A tyrosine at the end of a helix marks this site on a bacterial glutaredoxin family protein. It is followed by a loop carrying an arginine, and beside it runs a strand with a second arginine and several nonpolar side chains. The binder is a nanobody (VHH), and the candidates below form a ranked series of its variants.

Target sequence: MKEIVVYSSPTCPDCHALKEYLRAKGIKFTDRDIMDERWRNELEQKYGRLATPTIVIGSRVFVGFRENLKDIEEALK

Starting nanobody: QVQLQESGGGLVQAGGSLRLSCTTSGFTSDHSSMSWFRQAPGEEREFVGAIVIGSGYTDYADSVKGRFTISRDNAKNTFYLQMNSLKTEDTAVYYCAKANIIVIGGDLEDYAYWGQGTQVTVSS

Co-folded model of the target and the binder:
């Protein structure tokens, strides 16, 4: 079972699209809102920038939902 | 097309150190990673560690944490695996692997490019 983590922000339309997509597919995920500075610092330290959404699917890390839709769909299979 | 070549393998006594190199050709994106894997005879390839190219963040398998260090020399398109306090169970063919996205983990299918491998033999 792949662990799924989403780094998101409240005013990010692509973040809302990603979460709606995951919920529609019944896929459980951990949401890390970067308004919390712990998650903001973690995102920057590990991945080098504060881009949202960042989705981690097992070992794979995608920056942006719509631009990576096909690859994210493949990673979720 | 990205090509990878490992070097620096050899014979070393337990407790010793060795530094492997992985030379890359082709484009390297800030949103990608380089990983080291190893394969002992009769075993599957196992994850050793990864470095995120843009941030320099590293992560390691538990079995090598504290003993192995991954680093990068941007000027030479070279990644290093510094192996200290070597044990006989570290004996394996070591491979570098590259993904086109950030990958931190041991799923072999996530890596698009592989080197040919370099043998490390740790004698007791």

Nothing here has been assayed, and all structures and effects on binding are a model's predictions. Residues are numbered sequentially along each chain, not by an antibody scheme. Each candidate is made from the best design so far and compared with it.

The first candidate carries S55→D in the binder's CDR2, where serine hydrogen-bonds to the backbone of target K46. Basically, the edit pushes predicted binding downward. The model cannot place the variant reliably. Aspartate may be a poor substitute because it adds a charge and cannot donate a hydrogen bond as a hydroxyl does.

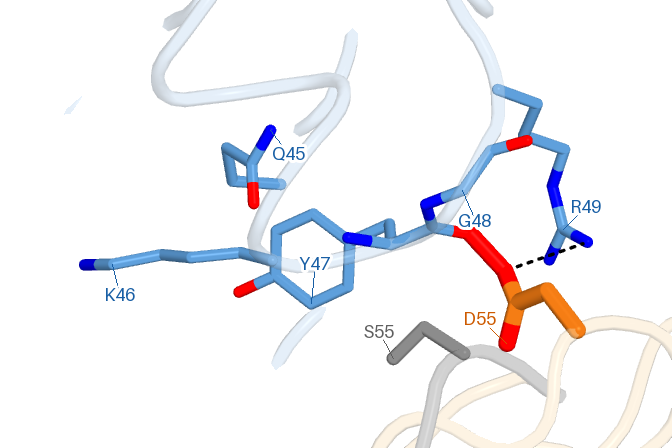
Binder edit S55→D, with the old side chain in gray, the new one in orange and target residues Q45 to R49 in blue. Only one of the repeated predictions is pictured each time, with dashes for its possible hydrogen bonds; the text counts only contacts that most of the models share.

I53→S replaces a CDR2 isoleucine that has no lasting contact with the target. The variant is predicted to bind the target worse. Its pose is uncertain and the contacts offer no explanation, though the isoleucine might help the loop hold its shape.

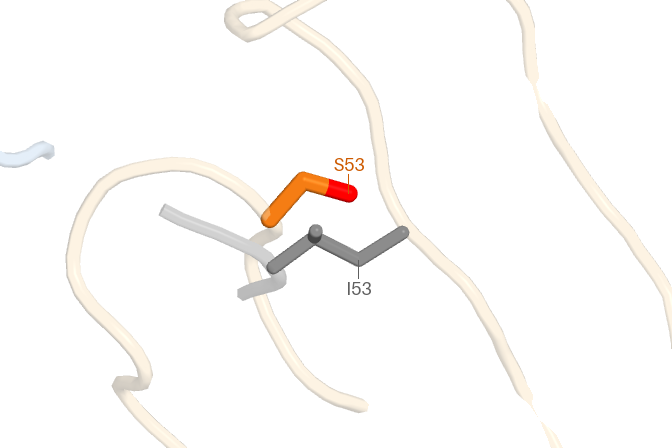
Binder edit I53→S, with no target residue near enough to draw.

The binder is changed by S55→T, at the serine that bonds to the backbone of target K46. What follows for modelled binding is impairment. No dependable pose emerges. Threonine keeps the hydroxyl, so its extra methyl group may crowd the site or strain the loop.

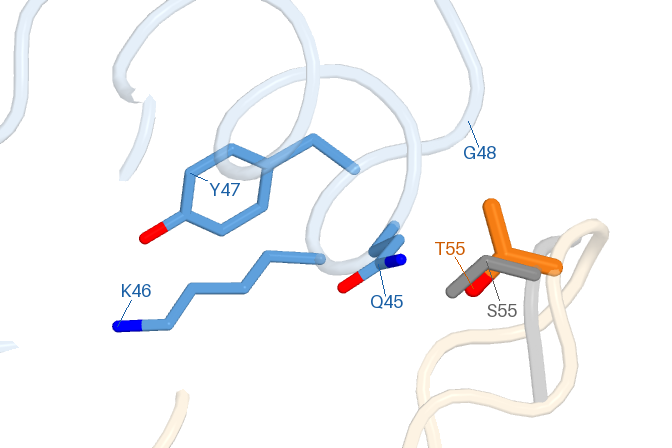
Binder edit S55→T beside target Q45, K46, Y47 and G48.

In CDR3, V103→K replaces a valine that rests against target S59. Basically, this pushes expected binding downward. The lysine's contacts are unresolved, but a positive charge near target R60 is a plausible source of repulsion.

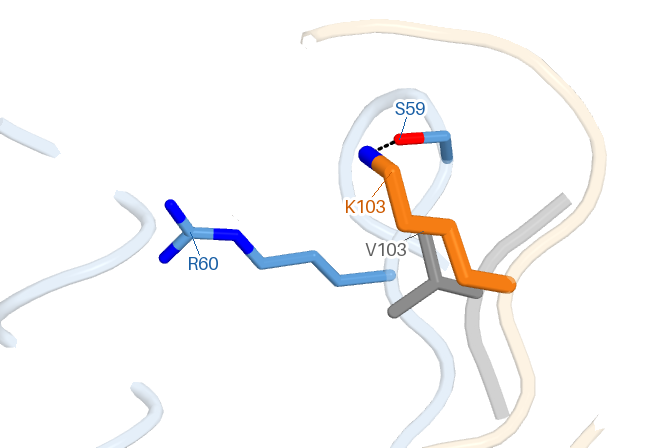
Binder edit V103→K with target S59 and R60.

G105→Y puts an aromatic ring on a CDR3 glycine that only grazes target S59. In the model, the variant binds the target worse. It settles into no clear position, perhaps because the loop needs glycine's flexibility or has no room for a ring.

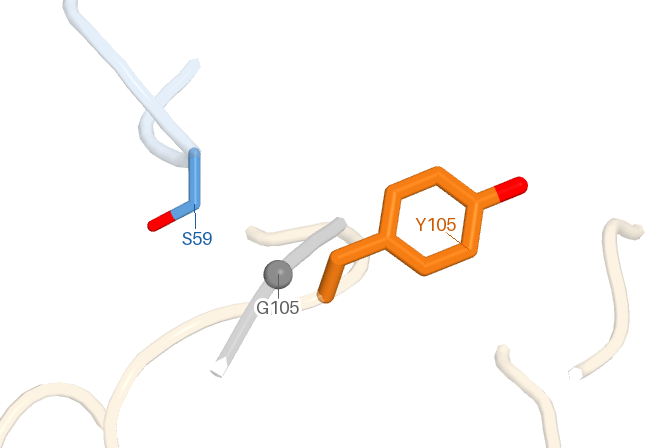
Binder edit G105→Y next to target S59.

The next edit is S55→Q, which trades the hydroxyl bonded to the target's K46 backbone for a longer amide. The predicted result is impaired binding, and the complex is poorly defined. Glutamine can donate a hydrogen bond, but probably reaches too far to reproduce this one.

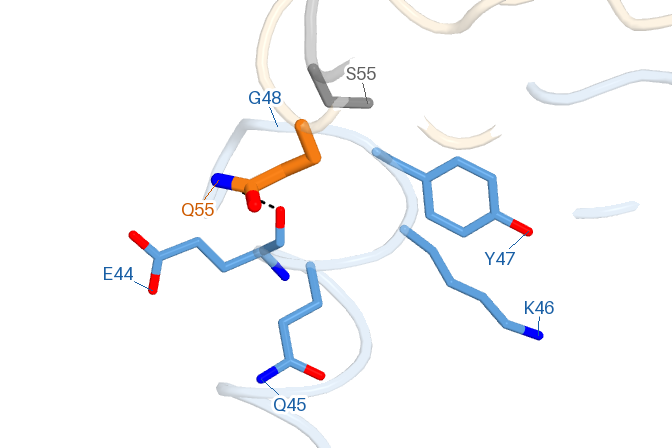
Binder edit S55→Q with target residues E44 to G48.

I104→N alters a CDR3 residue that hydrogen-bonds through its backbone to target S59. Basically, the edit moves computed binding downward. There is no trustworthy pose to inspect. Asparagine has the same backbone groups, which suggests that the nonpolar side chain matters too.

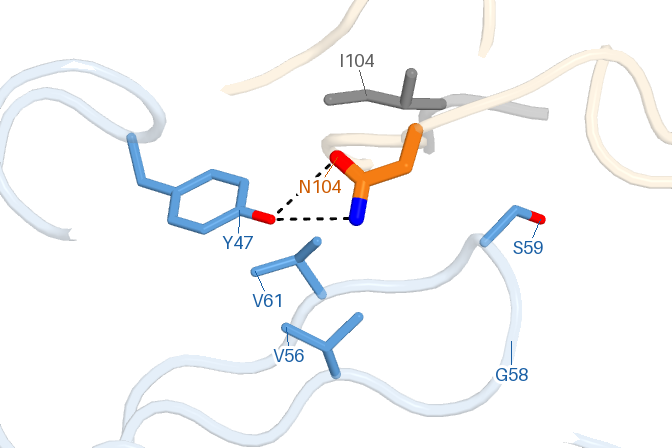
Binder edit I104→N among target Y47, V56, G58, S59 and V61.

S55→Y places a phenol ring where serine bonds to the backbone of target K46. This variant is expected to bind the target worse. Its placement is doubtful, and a hydroxyl at the far end of a ring is unlikely to stand in for one close to the main chain.

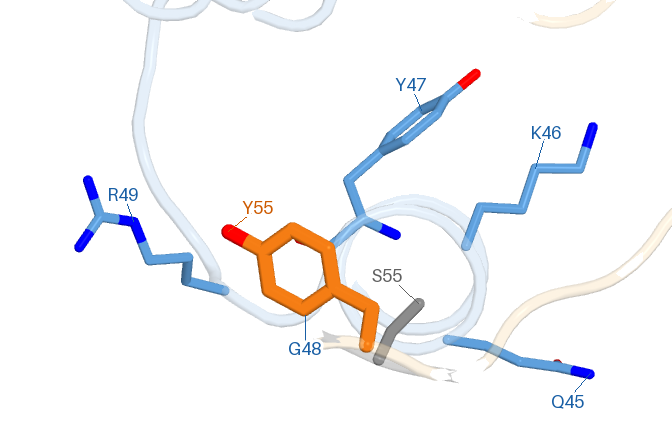
Binder edit S55→Y, laid onto the earlier design's pose, with target Q45 to R49.

The binder is changed by I102→W, at a CDR3 isoleucine that lies against target Y47 and V61 and pairs its backbone with that of V61. What follows for predicted binding is impairment. The model finds no convincing arrangement, possibly because the bulky indole holds the two backbones apart.

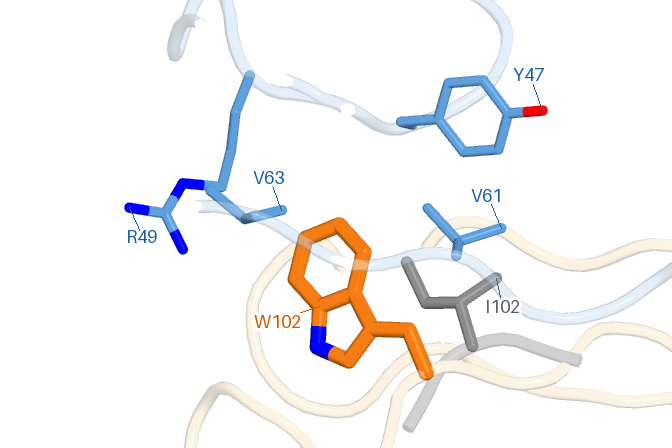
Binder edit I102→W with target Y47, R49, V61 and V63.

I104→H puts an imidazole on the residue whose main chain bonds to target S59. Basically, it sends modelled binding downward. The new contacts cannot be read with confidence. As with asparagine, a polar group may be a poor fit where an aliphatic one sat.

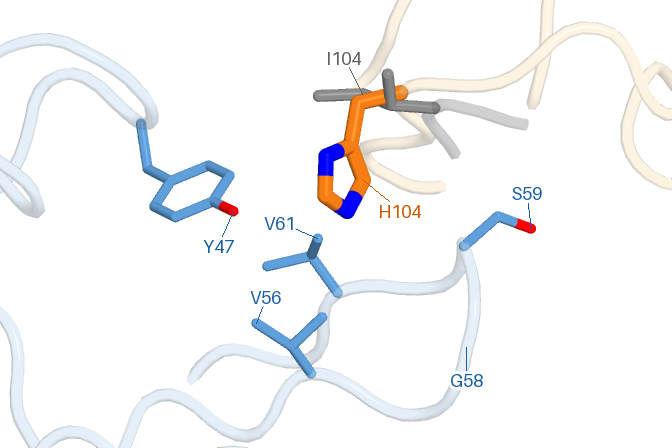
Binder edit I104→H among target Y47, V56, G58, S59 and V61.

I104→L swaps the same isoleucine, with its backbone bonds to target S59, for an isomer. The variant is predicted to bind the target better and becomes the best design so far. L104 keeps the backbone-to-backbone bond, although a further hydrogen bond to S59 disappears, as does binder V103's contact with that residue. These losses do not explain the gain. Leucine may retain the nonpolar character that asparagine and histidine lack while offering a more suitable shape.

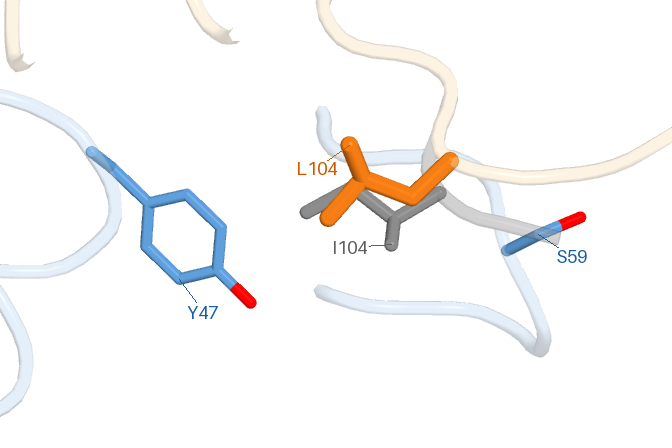
Binder edit I104→L with target Y47 and S59.

With L104 carried forward, the binder is changed by S55→R, again at the hydrogen bond to the target's K46 backbone. What follows in the prediction is severe impairment. No reliable pose is found. Arginine is much larger than serine, and its charge may also be unwelcome near target K46 and R49.

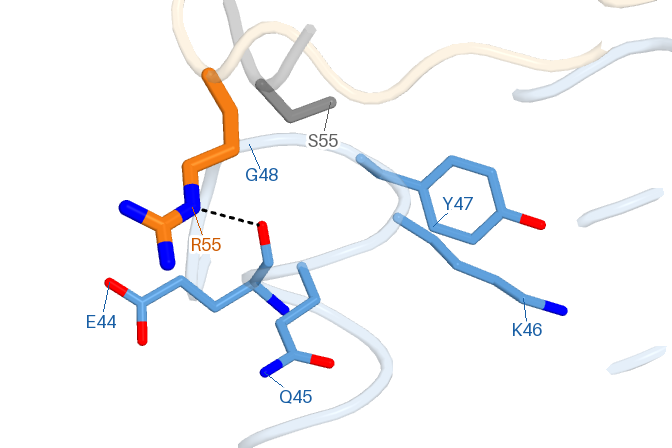
Binder edit S55→R with target residues E44 to G48.

G54→L adds a side chain to a CDR2 glycine that makes no consistent target contact. Basically, the edit pushes predicted binding upward, and it is kept alongside L104. L54 leans on target R49, and binder V52 now meets target Y47. The leucine probably covers the hydrocarbon stretch of the arginine and helps seat CDR2 against the target.

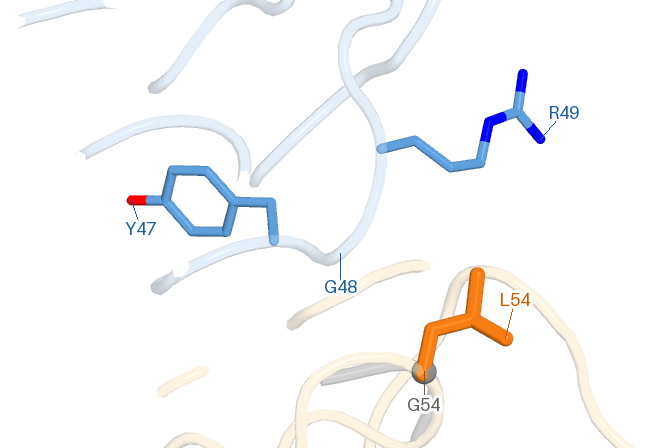
Binder edit G54→L with target Y47, G48 and R49.

I101→T changes a CDR3 isoleucine that sits against target R60 and F62. The variant is computed to bind the target far worse. T101 still touches F62 and gains a hydrogen bond to the backbone of target V61, but no longer packs against R60. The polar bond apparently does not repay the lost nonpolar surface.

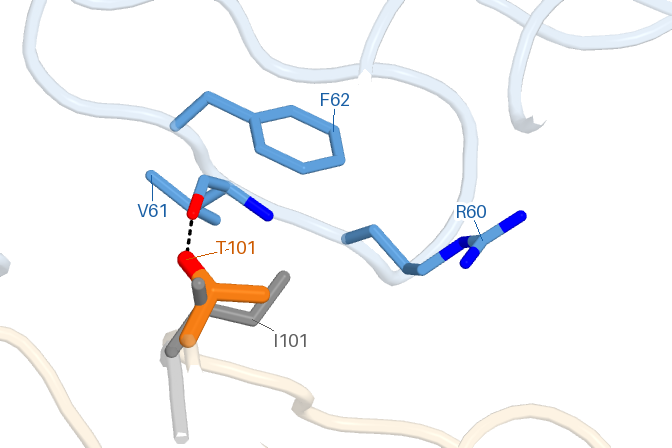
Binder edit I101→T with target R60, V61 and F62.

The binder is changed by H31→D in CDR1, where histidine at this stage contacts target Y47, R49 and V63. What follows for modelled binding is a large enhancement, and D31 joins L54 and L104 in the best design so far. The aspartate gives up Y47, stays against V63 and forms a salt bridge with R49. Pairing the arginine with a full negative charge, in place of a mostly neutral ring, is the likely source of the gain.

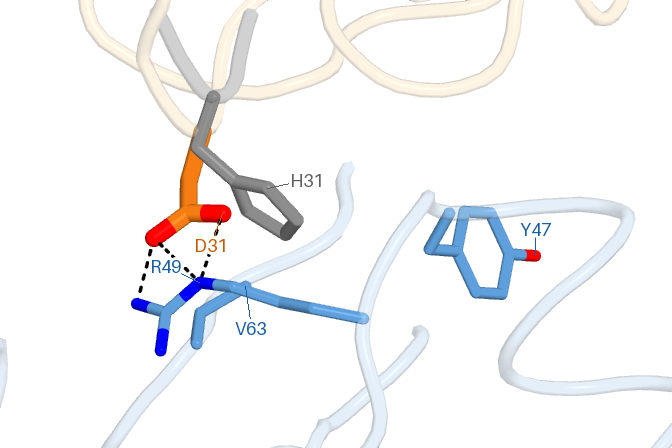
Binder edit H31→D with target Y47, R49 and V63.

S55→R is made on this new background, where the serine bonds to the backbone of target K46 and also touches target Y47. Basically, the edit pushes expected binding sharply downward. The pose is again undetermined. Since every replacement tried here fares worse, the position seems to need both serine's small size and its hydroxyl.

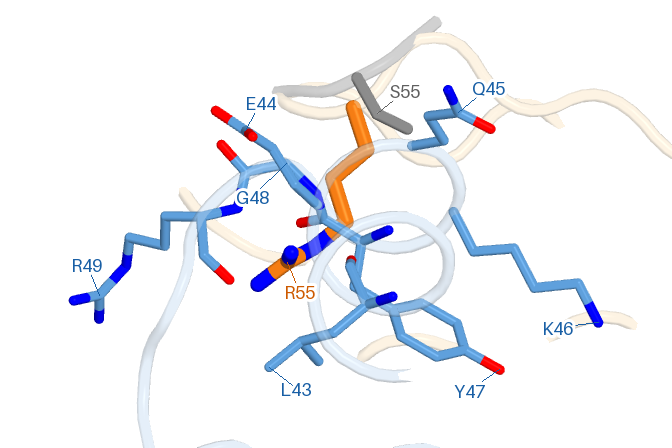
Binder edit S55→R, laid onto the earlier design's pose, with target L43 to R49.

I102→L shifts a methyl branch on the residue that contacts target Y47 and V61 and bonds to the V61 backbone. The variant is predicted to bind the target far worse. L102 keeps those contacts, but others rearrange. Binder D31, V52 and I101 lose their packing against target V63, Y47 and F62 respectively, while binder V103 picks up target S59 and R60. Isoleucine's particular shape may set how all the loops sit, which would also account for the tryptophan result.

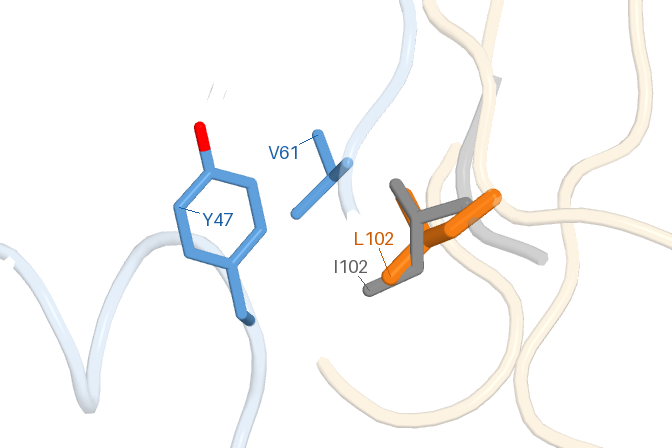
Binder edit I102→L with target Y47 and V61.

The binder is changed by L54→A, shortening the leucine that lies over target G48 and R49. The computed consequence is heavily impaired binding. A54 only brushes target Y47 and G48, and a salt bridge between binder D107 and target R60 is lost as well. Like glycine, alanine is probably too short to cover the arginine.

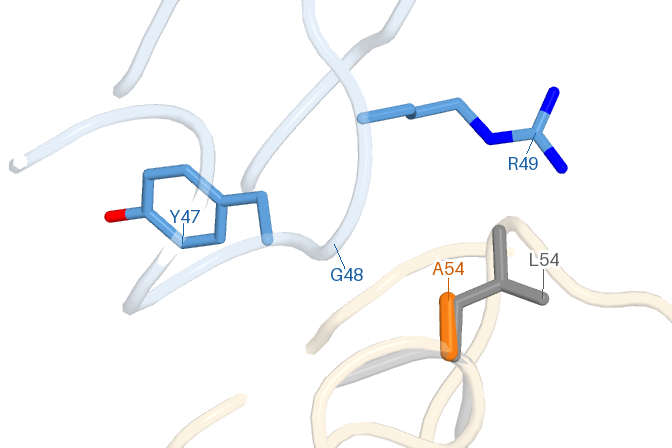
Binder edit L54→A with target Y47, G48 and R49.

The best design overall carries H31→D, G54→L and I104→L. It is predicted to bind far better than the starting nanobody, and its interface is modelled with confidence.

Final nanobody: QVQLQESGGGLVQAGGSLRLSCTTSGFTSDDSSMSWFRQAPGEEREFVGAIVILSGYTDYADSVKGRFTISRDNAKNTFYLQMNSLKTEDTAVYYCAKANIIVLGGDLEDYAYWGQGTQVTVSS

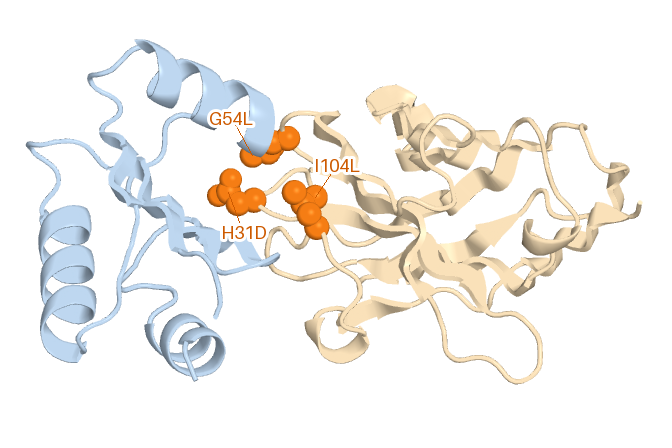
The whole final complex, with the target in pale blue, the binder in pale orange and the side chains that differ from the start as orange spheres.

Against this target, the predictions favor a CDR3 that runs along the strand, with the backbones of binder I102 and L104 bonded to those of target V61 and S59. The side chains here should be aliphatic, and their branching matters: isoleucine at 101 against target R60 and F62, isoleucine at 102 against target Y47 and V61, and leucine at 104. The favored design also meets both target arginines with acidic residues, D31 for R49 and D107 and D110 for R60, though only D31 is tested by an edit. In CDR2, the predictions prefer a nonpolar side chain at 54 long enough to reach target R49, and serine at 55 for the backbone of target K46, while binder V52 and Y57 rest on target Y47 and K46.

On the binder, the predictions argue against anything larger than serine at 55, a very small residue at 54, polar replacements at 53, 101 or 104, leucine or tryptophan at 102, lysine at 103 and tyrosine at 105.